The starting design is an antibody Fv, a heavy chain (HC) paired with a light chain (LC), and it has no reliably modelled position on its target, a response regulator sequence from Pseudomonadota. Every structure and outcome here is predicted, and nothing comes from a binding measurement.

Target: MNATSSPRQDRIVVVDDDARIRDLLRRYLTQEGFDVLLAEDAKALARLQTRETIDLIVLDLMLPGKDGLSICR

Starting design: VH: QVQLLQSGAELVRPGSSVKISCKASGYTFTSDLIHWVKQRPGQGLEWIGQILPSRGFTHYNGNFRDKATLTADKSSSTAYMHLSSLTSEDSAVYFCARLYTVKDPRSYWGQGTLVTVSA VL: DIQMTQSPASLSVSVGETVTITCRASENIDDQLIWYQQKQGKSPQLLVYAASKLADGVPSRFSGSGSGTQYSLKINSLQSEDFGSYYCQHSENWPLTFGAGTKLEIK

Modelled complex:
């Protein structure tokens, strides 16, 4: 255990136009130890990218069912 | 206390290059974006670009894409801006800045670095 | 690119007066507007973020307002330390752009 920069949570932005899916993923990813931001569309995402630290972007999940999560950087 | 401390003034010749440093202290360097801004004498402010030091992700103003290169060194908590092929139009004060975020609605600016390009 | 049109370019006013500076965006920026104060020879300092939220330590005589494409910074009961330049900036999308600035001179 050596000196490193201060630890921080990885920050994920969930991009989806459905507020229920955004809230579901926020709760799930928060339980998994991530700091979560929400964006309803590409415009909201771009706005966040100009100001907020973002480690990973989870794009609009076009799922007919709830098969899983896709993560895109 | 959060500080961004920039390297000192530069007097350089046309066609050369310069590298400006911006050392962060008092917060986790890798947690926030670092922005760079140009201010020519008697003129307003122009955004150059941004870097996320933890990942090295950058985005540039198109006007600076062939002029400026942003990098960061996590081990020294220092961001850098390299300016190439200098002309008199590049003579300006250059700032590094951390803009407000959701978590910390404060803004921190370096003191500025004067670059003078003179024949 | 989103253009920011700031007016007036300069003002000369007396201590105690009220000043309004305006900033117009070429497209909707959804309150993603920042106001800075810059004293001669110094770096910019945050006054207002998110169009209307006052930054820590900024006197209550400053206020921001507006929405959509039209925004304003108001300084009530101007003080001698308020002279300098003022800039708006949007953070809606890349590239970030600034207004041309307003130089506030105290008579």
């Amino acid at each position: 255990m050596n000196a490193t920069s201060s630890p921080r949570q990885d920050r994920i932005v969930v991009v989806d136009d459905d507020a229920r899916i955004r809230d579901l993923l926020r709760r799930y990813l928060t339980q998994e130890g991530f700091d979560v931001l929400l964006a309803e569309d590409a415009k909201a995402l771009a706005r966040l990218q100009t100001r907020e630290t973002i480690d990973l972007i989870v794009l609009d999940l076009m799922l007919p069912g709830k098969d899983g999560l896709s993560i895109c950087r | 206390q959060v500080q961004l401390l920039q390297s000192g003034a530069e007097l350089v010749r046309p066609g050369s290059s310069v590298k400006i440093s911006c050392k962060a202290s008092g917060y986790t360097f890798t947690s926030d974006l670092i922005h760079w801004v140009k201010q020519r004498p008697g003129q307003g402010l122009e955004w150059i670009g941004q870097i996320l030091p933890s990942r090295g992700f950058t985005h540039y103003n198109g006007n600076f894409r062939d002029k400026a290169t942003l990098t960061a060194d996590k081990s020294s908590s220092t961001a850098y801006m390299h300016l190439s092929s200098l002309t008199s139009e590049d003579s300006a004060v250059y700032f590094c800045a951390r803009l407000y975020t959701v978590k910390d609605p404060r803004s921190y600016w370096g003191q500025g670095t004067l670059v003078t390009v003179s024949a | 690119d989103i253009q920011m049109t700031q007016s007036p370019a300069s003002l000369s006013v007396s201590v105690g007066e009220t000043v309004t500076i305006t900033c117009r965006a070429s497209e909707n920026i959804d309150d993603q507007l920042i106001w800075y104060q810059q004293k001669q020879g110094k770096s910019p300092q945050l006054l207002v973020y998110a169009a209307s939220k006052l930054a820590d330590g900024v006197p209550s005589r400053f206020s921001g307002s507006g929405s959509g494409t039209q925004y304003s910074l108001k300084i009530n009961s101007l003080q001698s330390e308020d002279f300098g330049s003022y800039y708006c900036q949007h953070s809606e999308n890349w590239p970030l752009t600034f207004g041309a600035g307003t130089k506030l001179e105290i008579k």

Numbering runs sequentially along each chain, not by an antibody scheme. Binder residues carry HC or LC, and all others belong to the target. Each design is made from, and compared with, the incumbent, the best design so far.

If the starting design acquires LC W94Q, which way does predicted binding move? Downward. This CDR-L3 edit trades a large aromatic ring for a polar amide. Neither version settles convincingly on the target, so contacts cannot explain the drop, and the starting design stays the incumbent.

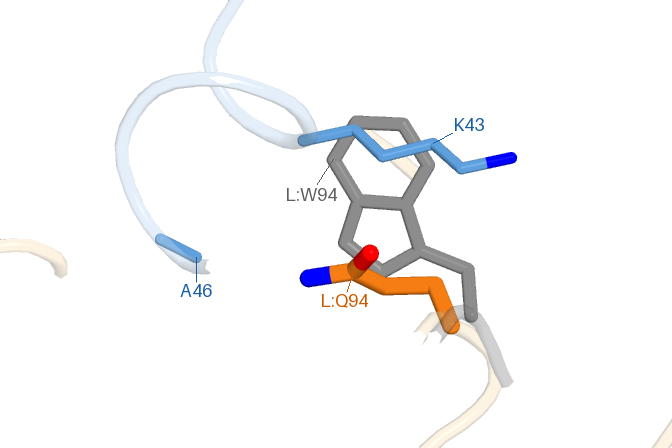
LC W94Q near target K43 and A46, with the old binder laid onto the new pose, the old side chain gray, the new one orange and target residues blue. Only one of the repeated predictions is pictured each time, with dashes for its possible hydrogen bonds; the text follows the consensus of the predictions, so the two can differ.

True or false: HC Y100E with LC W94L strengthens binding. True, predicted binding improves. A defined pose emerges, in which LC L94 rests against the helical residue T50 and HC E100, in CDR-H3, brings a negative charge to the edge of R51. Either edit or both may be responsible, and the pair enters the incumbent.

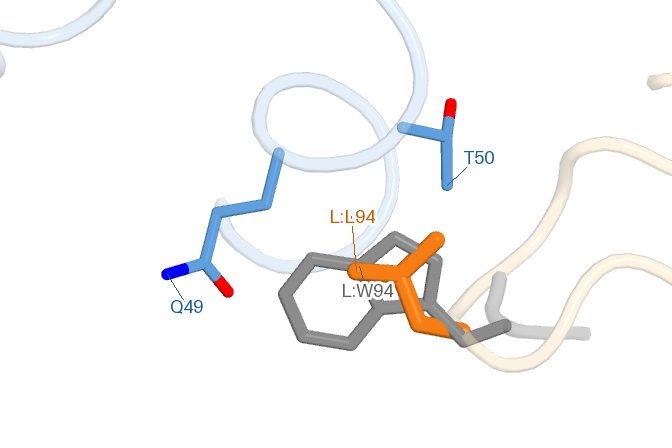
LC W94L with target Q49 and T50.

Is LC N93Q harmful or helpful to the modelled complex? Neither. The longer amide in CDR-L3 only grazes A46 and T50, just as the shorter one does. The incumbent keeps LC N93.

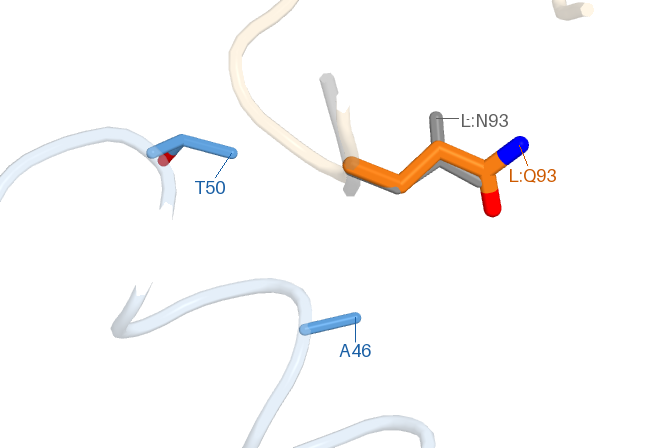
LC N93Q with target A46 and T50.

Is LC L96N likely to harm binding? No, it is predicted to help. Asparagine keeps this CDR-L3 position against T50 and adds a hydrogen bond to R51, which leucine's side chain cannot make. R51 loses its hydrogen bond with LC Q32, but now packs against HC L99 and HC E100 and forms a salt bridge with the latter. The amide seems to help seat the arginine between the chains, and the edit is carried forward.

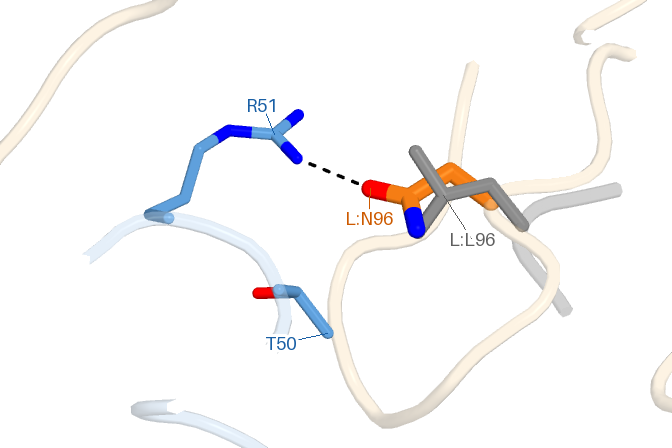
LC L96N with target T50 and R51.

Would one anticipate LC S91D to bind less well than the incumbent? Yes, weaker binding is expected. This CDR-L3 residue keeps its backbone hydrogen bond to T50, and the aspartate presses against R51 without forming a salt bridge. HC E100 exchanges its packing on R51 for a backbone hydrogen bond. The extra acid may disturb an arginine that already has a partner, and serine stays.

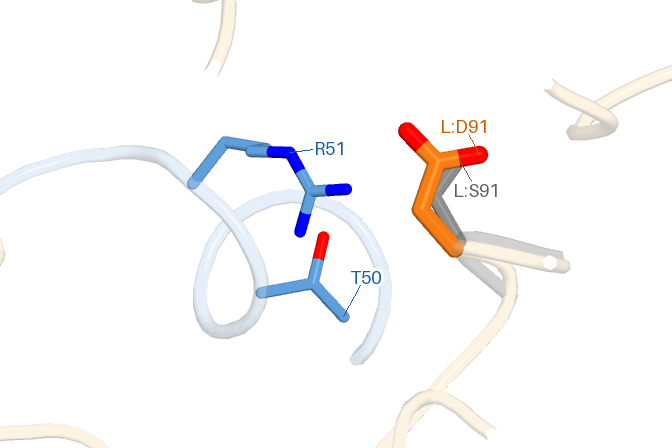
LC S91D with target T50 and R51.

Tighter or looser binding after LC E92R? Much looser, by prediction. The CDR-L3 glutamate forms salt bridges with K43 and R47, packs against R47 and shares a backbone hydrogen bond with it. With arginine, no dependable pose remains, probably because a positive charge now faces a positive stretch of helix. The edit is dropped.

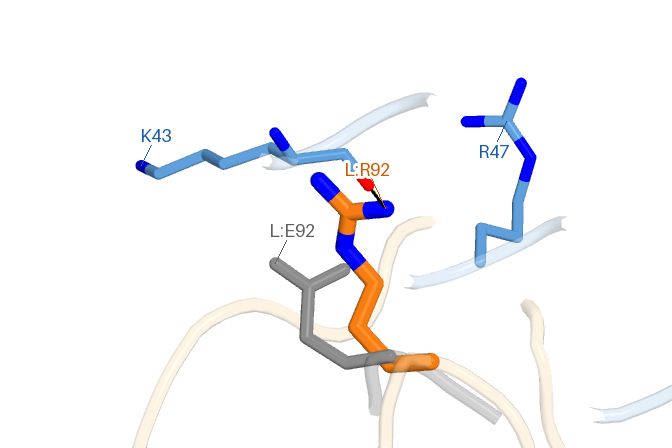
LC E92R with target K43 and R47.

Suppose the incumbent acquires LC L94Y: which way does predicted binding move? It stays about flat. Tyrosine keeps leucine's contact with T50, also packs against Q49 and hydrogen bonds to its backbone, while HC H35 gains a bond to the T50 backbone. The added contacts bring no clear benefit, so leucine remains.

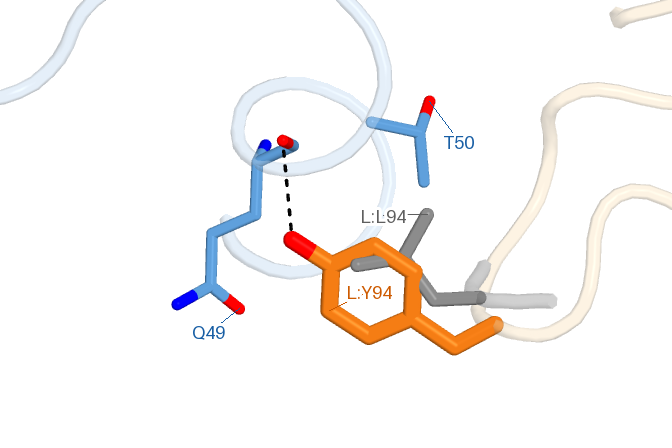
LC L94Y with target Q49 and T50.

True or false: HC S31D strengthens binding. False, predicted binding is essentially unchanged. Serine in CDR-H1 only brushes R8 and T53, whereas aspartate packs and forms a salt bridge with R8, and its backbone bonds to T53. Pairing charges on a target loop may barely repay the cost of displacing water. The incumbent stands.

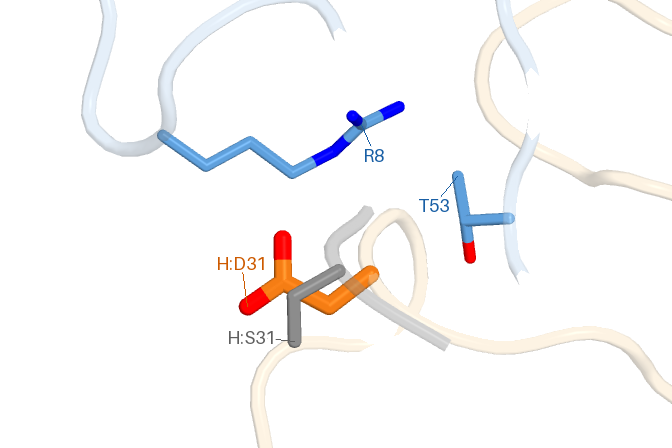
HC S31D with target R8 and T53.

Is HC E100I harmful or helpful? Very harmful, in the model. Glutamate both packs against R51 and pairs with its charge. Branched, nonpolar isoleucine cannot form that salt bridge, and the design no longer has a clear pose. Lost charge, awkward shape or both could be the cause, and glutamate is kept.

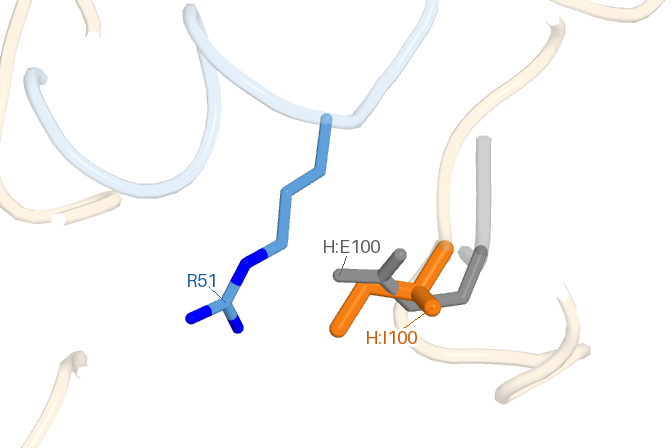
HC E100I with target R51.

Is HC K103Y likely to harm binding? Yes, the prediction is weaker. Lysine in CDR-H3 lies near the like-charged R11, and tyrosine removes that apparent repulsion while only skimming R11 and E52. These contacts do not account for the loss. Lysine stays.

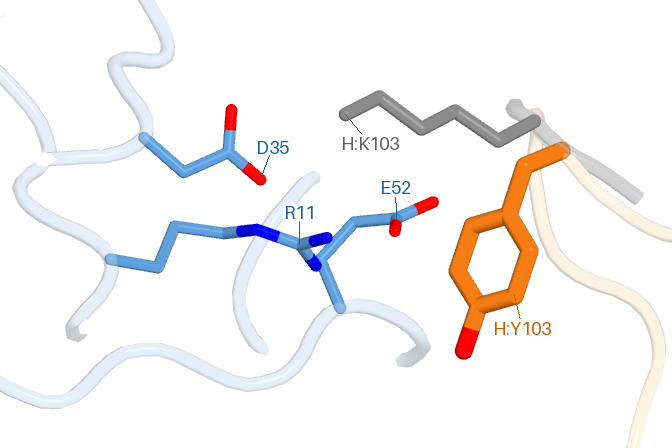
HC K103Y with target R11, D35 and E52.

Would one expect LC L94P to bind less well than the incumbent? Yes, far weaker binding is predicted. Leucine's packing on T50 gives way to a model with no trustworthy placement. Since tyrosine is tolerated here, proline's short reach or its constraint on the CDR-L3 backbone is a plausible cause. The incumbent is unchanged.

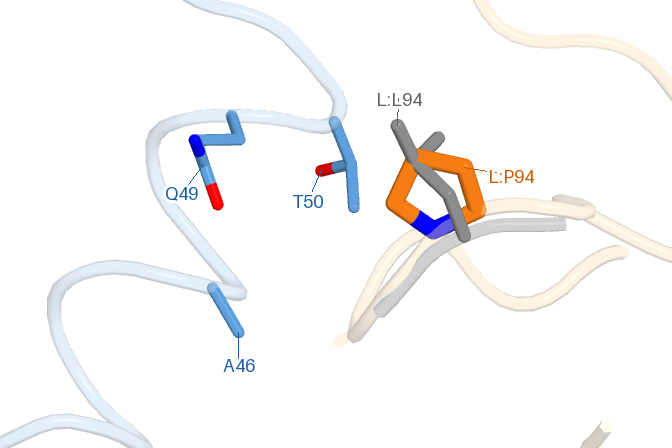
LC L94P, laid onto the earlier design's pose, with target A46, Q49 and T50.

Tighter or looser binding after HC L52N? Tighter, the model suggests. Leucine in CDR-H2 simply packs against T53, while asparagine keeps that contact and hydrogen bonds to D55 and the backbone of I54. HC L33 also gains packing on T53 and the HC S31 backbone bonds to it, although LC E92 loses its backbone bond with R47. A small amide appears to suit the polar groups of this target loop, and this design becomes the incumbent.

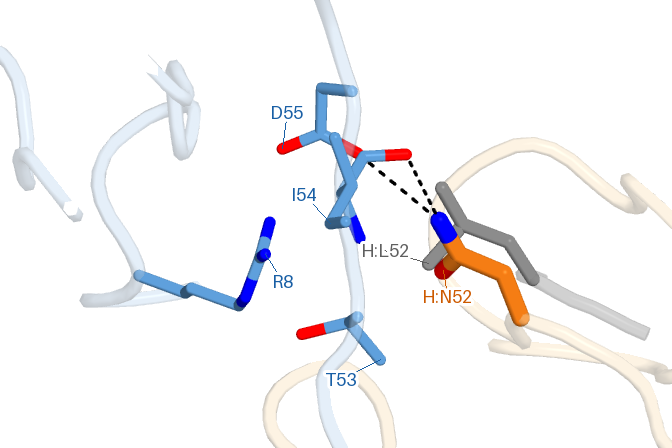
HC L52N with target R8, T53, I54 and D55.

If the incumbent acquires LC Q32E, where does predicted binding go? Down. This CDR-L1 position still packs against R47 and gains a salt bridge with R51. However, R51 loses its hydrogen bonds with LC Q89 and LC N96 and its packing with HC L99. The new charge seems to draw the arginine out of a better arrangement, so glutamine stays.

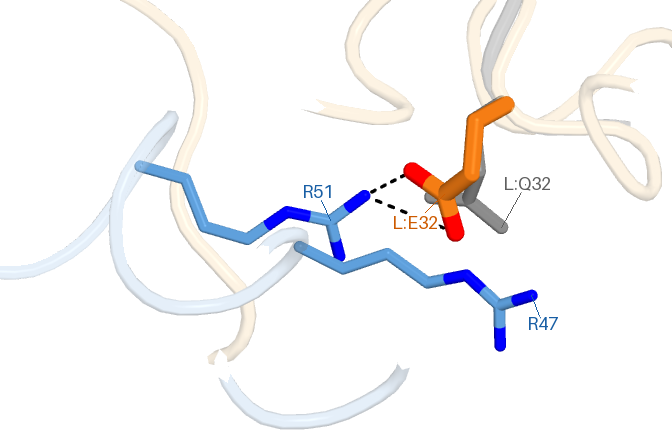
LC Q32E with target R47 and R51.

True or false: HC D32Y with HC E100P strengthens binding. False, the prediction hardly moves. HC position 32, in CDR-H1, only grazes T53 either way. Proline gives up the salt bridge and scarcely reaches R51, which also loses HC L99 and LC Q89, while E52 loses HC T101. In exchange, HC V102 packs against R51 and E52, and LC Q32 hydrogen bonds to R51. This rearrangement may compensate, so the salt bridge is not indispensable in every setting. Neither edit is adopted.

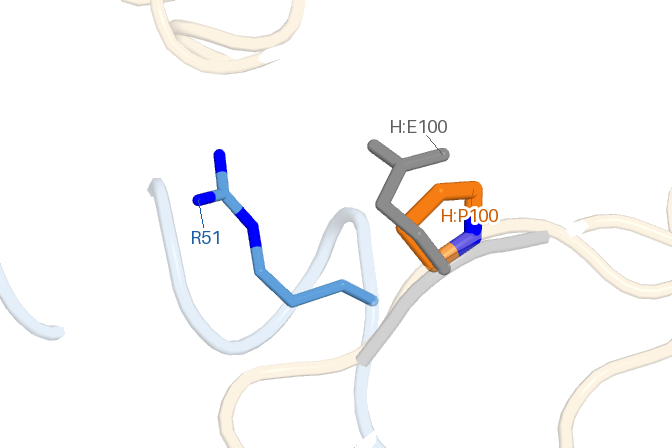
HC E100P with target R51.

Is HC E100P with LC Q32E harmful or helpful? It is predicted to be severely harmful. The incumbent has HC E100 paired with R51 and LC Q32 against R47, but this design finds no convincing pose. Perhaps proline is tolerable only with support from LC Q32 or HC Y32, both absent here. The incumbent holds.

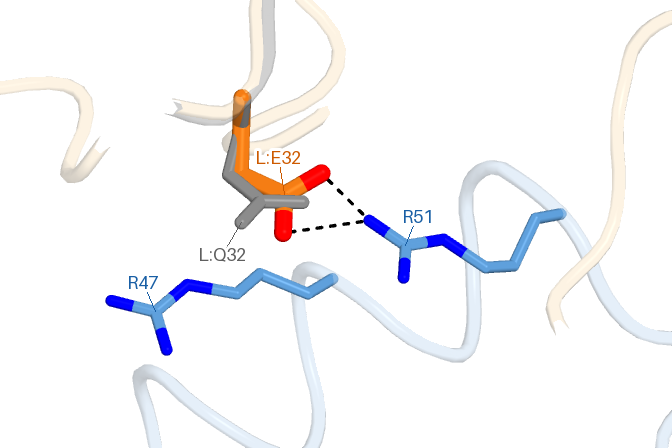
LC Q32E with target R47 and R51.

Is LC Q32E with LC S91D likely to harm binding? Yes, a large loss is predicted. LC E32 still lies against R47, and LC D91 keeps the backbone bond to T50 while adding contact with R51, but neither gains a salt bridge. Packing on R51 passes from HC E100 to HC T101, which leaves E52, and the hydrogen bond to D55 passes from HC N52 to HC S54. Each edit is also unfavorable alone, which suggests that crowding acids around R51 unsettles the interface. Both are discarded.

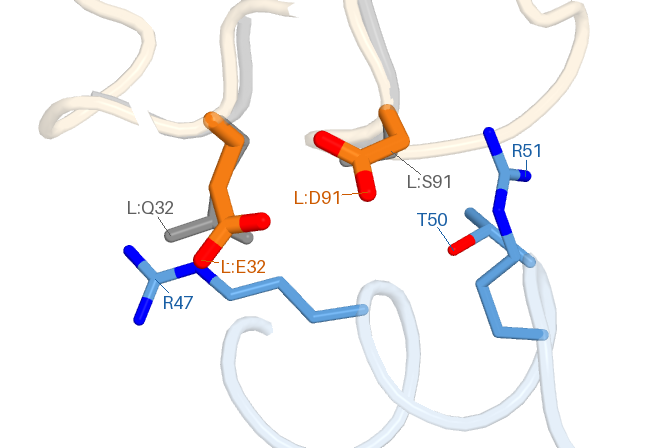
LC S91D and LC Q32E with target R47, T50 and R51.

The best design overall carries HC L52N, HC Y100E, LC W94L and LC L96N. It is predicted to bind far better than the start, with moderate confidence in the modelled interface.

Final design: VH: QVQLLQSGAELVRPGSSVKISCKASGYTFTSDLIHWVKQRPGQGLEWIGQINPSRGFTHYNGNFRDKATLTADKSSSTAYMHLSSLTSEDSAVYFCARLETVKDPRSYWGQGTLVTVSA VL: DIQMTQSPASLSVSVGETVTITCRASENIDDQLIWYQQKQGKSPQLLVYAASKLADGVPSRFSGSGSGTQYSLKINSLQSEDFGSYYCQHSENLPNTFGAGTKLEIK

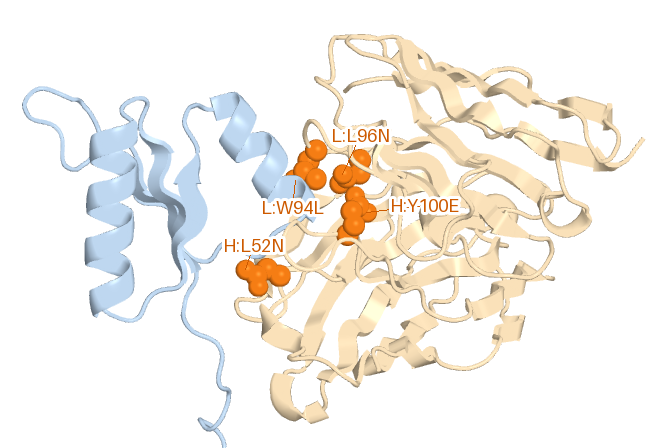
The whole final complex, with the target pale blue, the binder pale orange and side chains that differ from the start as orange spheres.

Against this target, the predictions favor surrounding R51 with a mixture of side chains: an acid at HC 100, neutral amides at LC 89 and LC 96, and nonpolar packing from HC L33 and HC L99. Along the same helix, R47 pairs with the acids LC D30 and LC E92, while T50 takes a backbone bond from LC S91 and packing from leucine, or comparably tyrosine, at LC 94. On the loop that follows, a small amide at HC 52 is favored for reaching I54 and D55, and HC R55 forms salt bridges with D10 and D55.

The predictions disfavor extra acids at LC 32 and LC 91, arginine at LC 92, glutamine or proline at LC 94, isoleucine at HC 100 and tyrosine at HC 103. In these models, a new polar contact tends to pay when it leaves the partners of R51 in place, and even then a gain is not assured.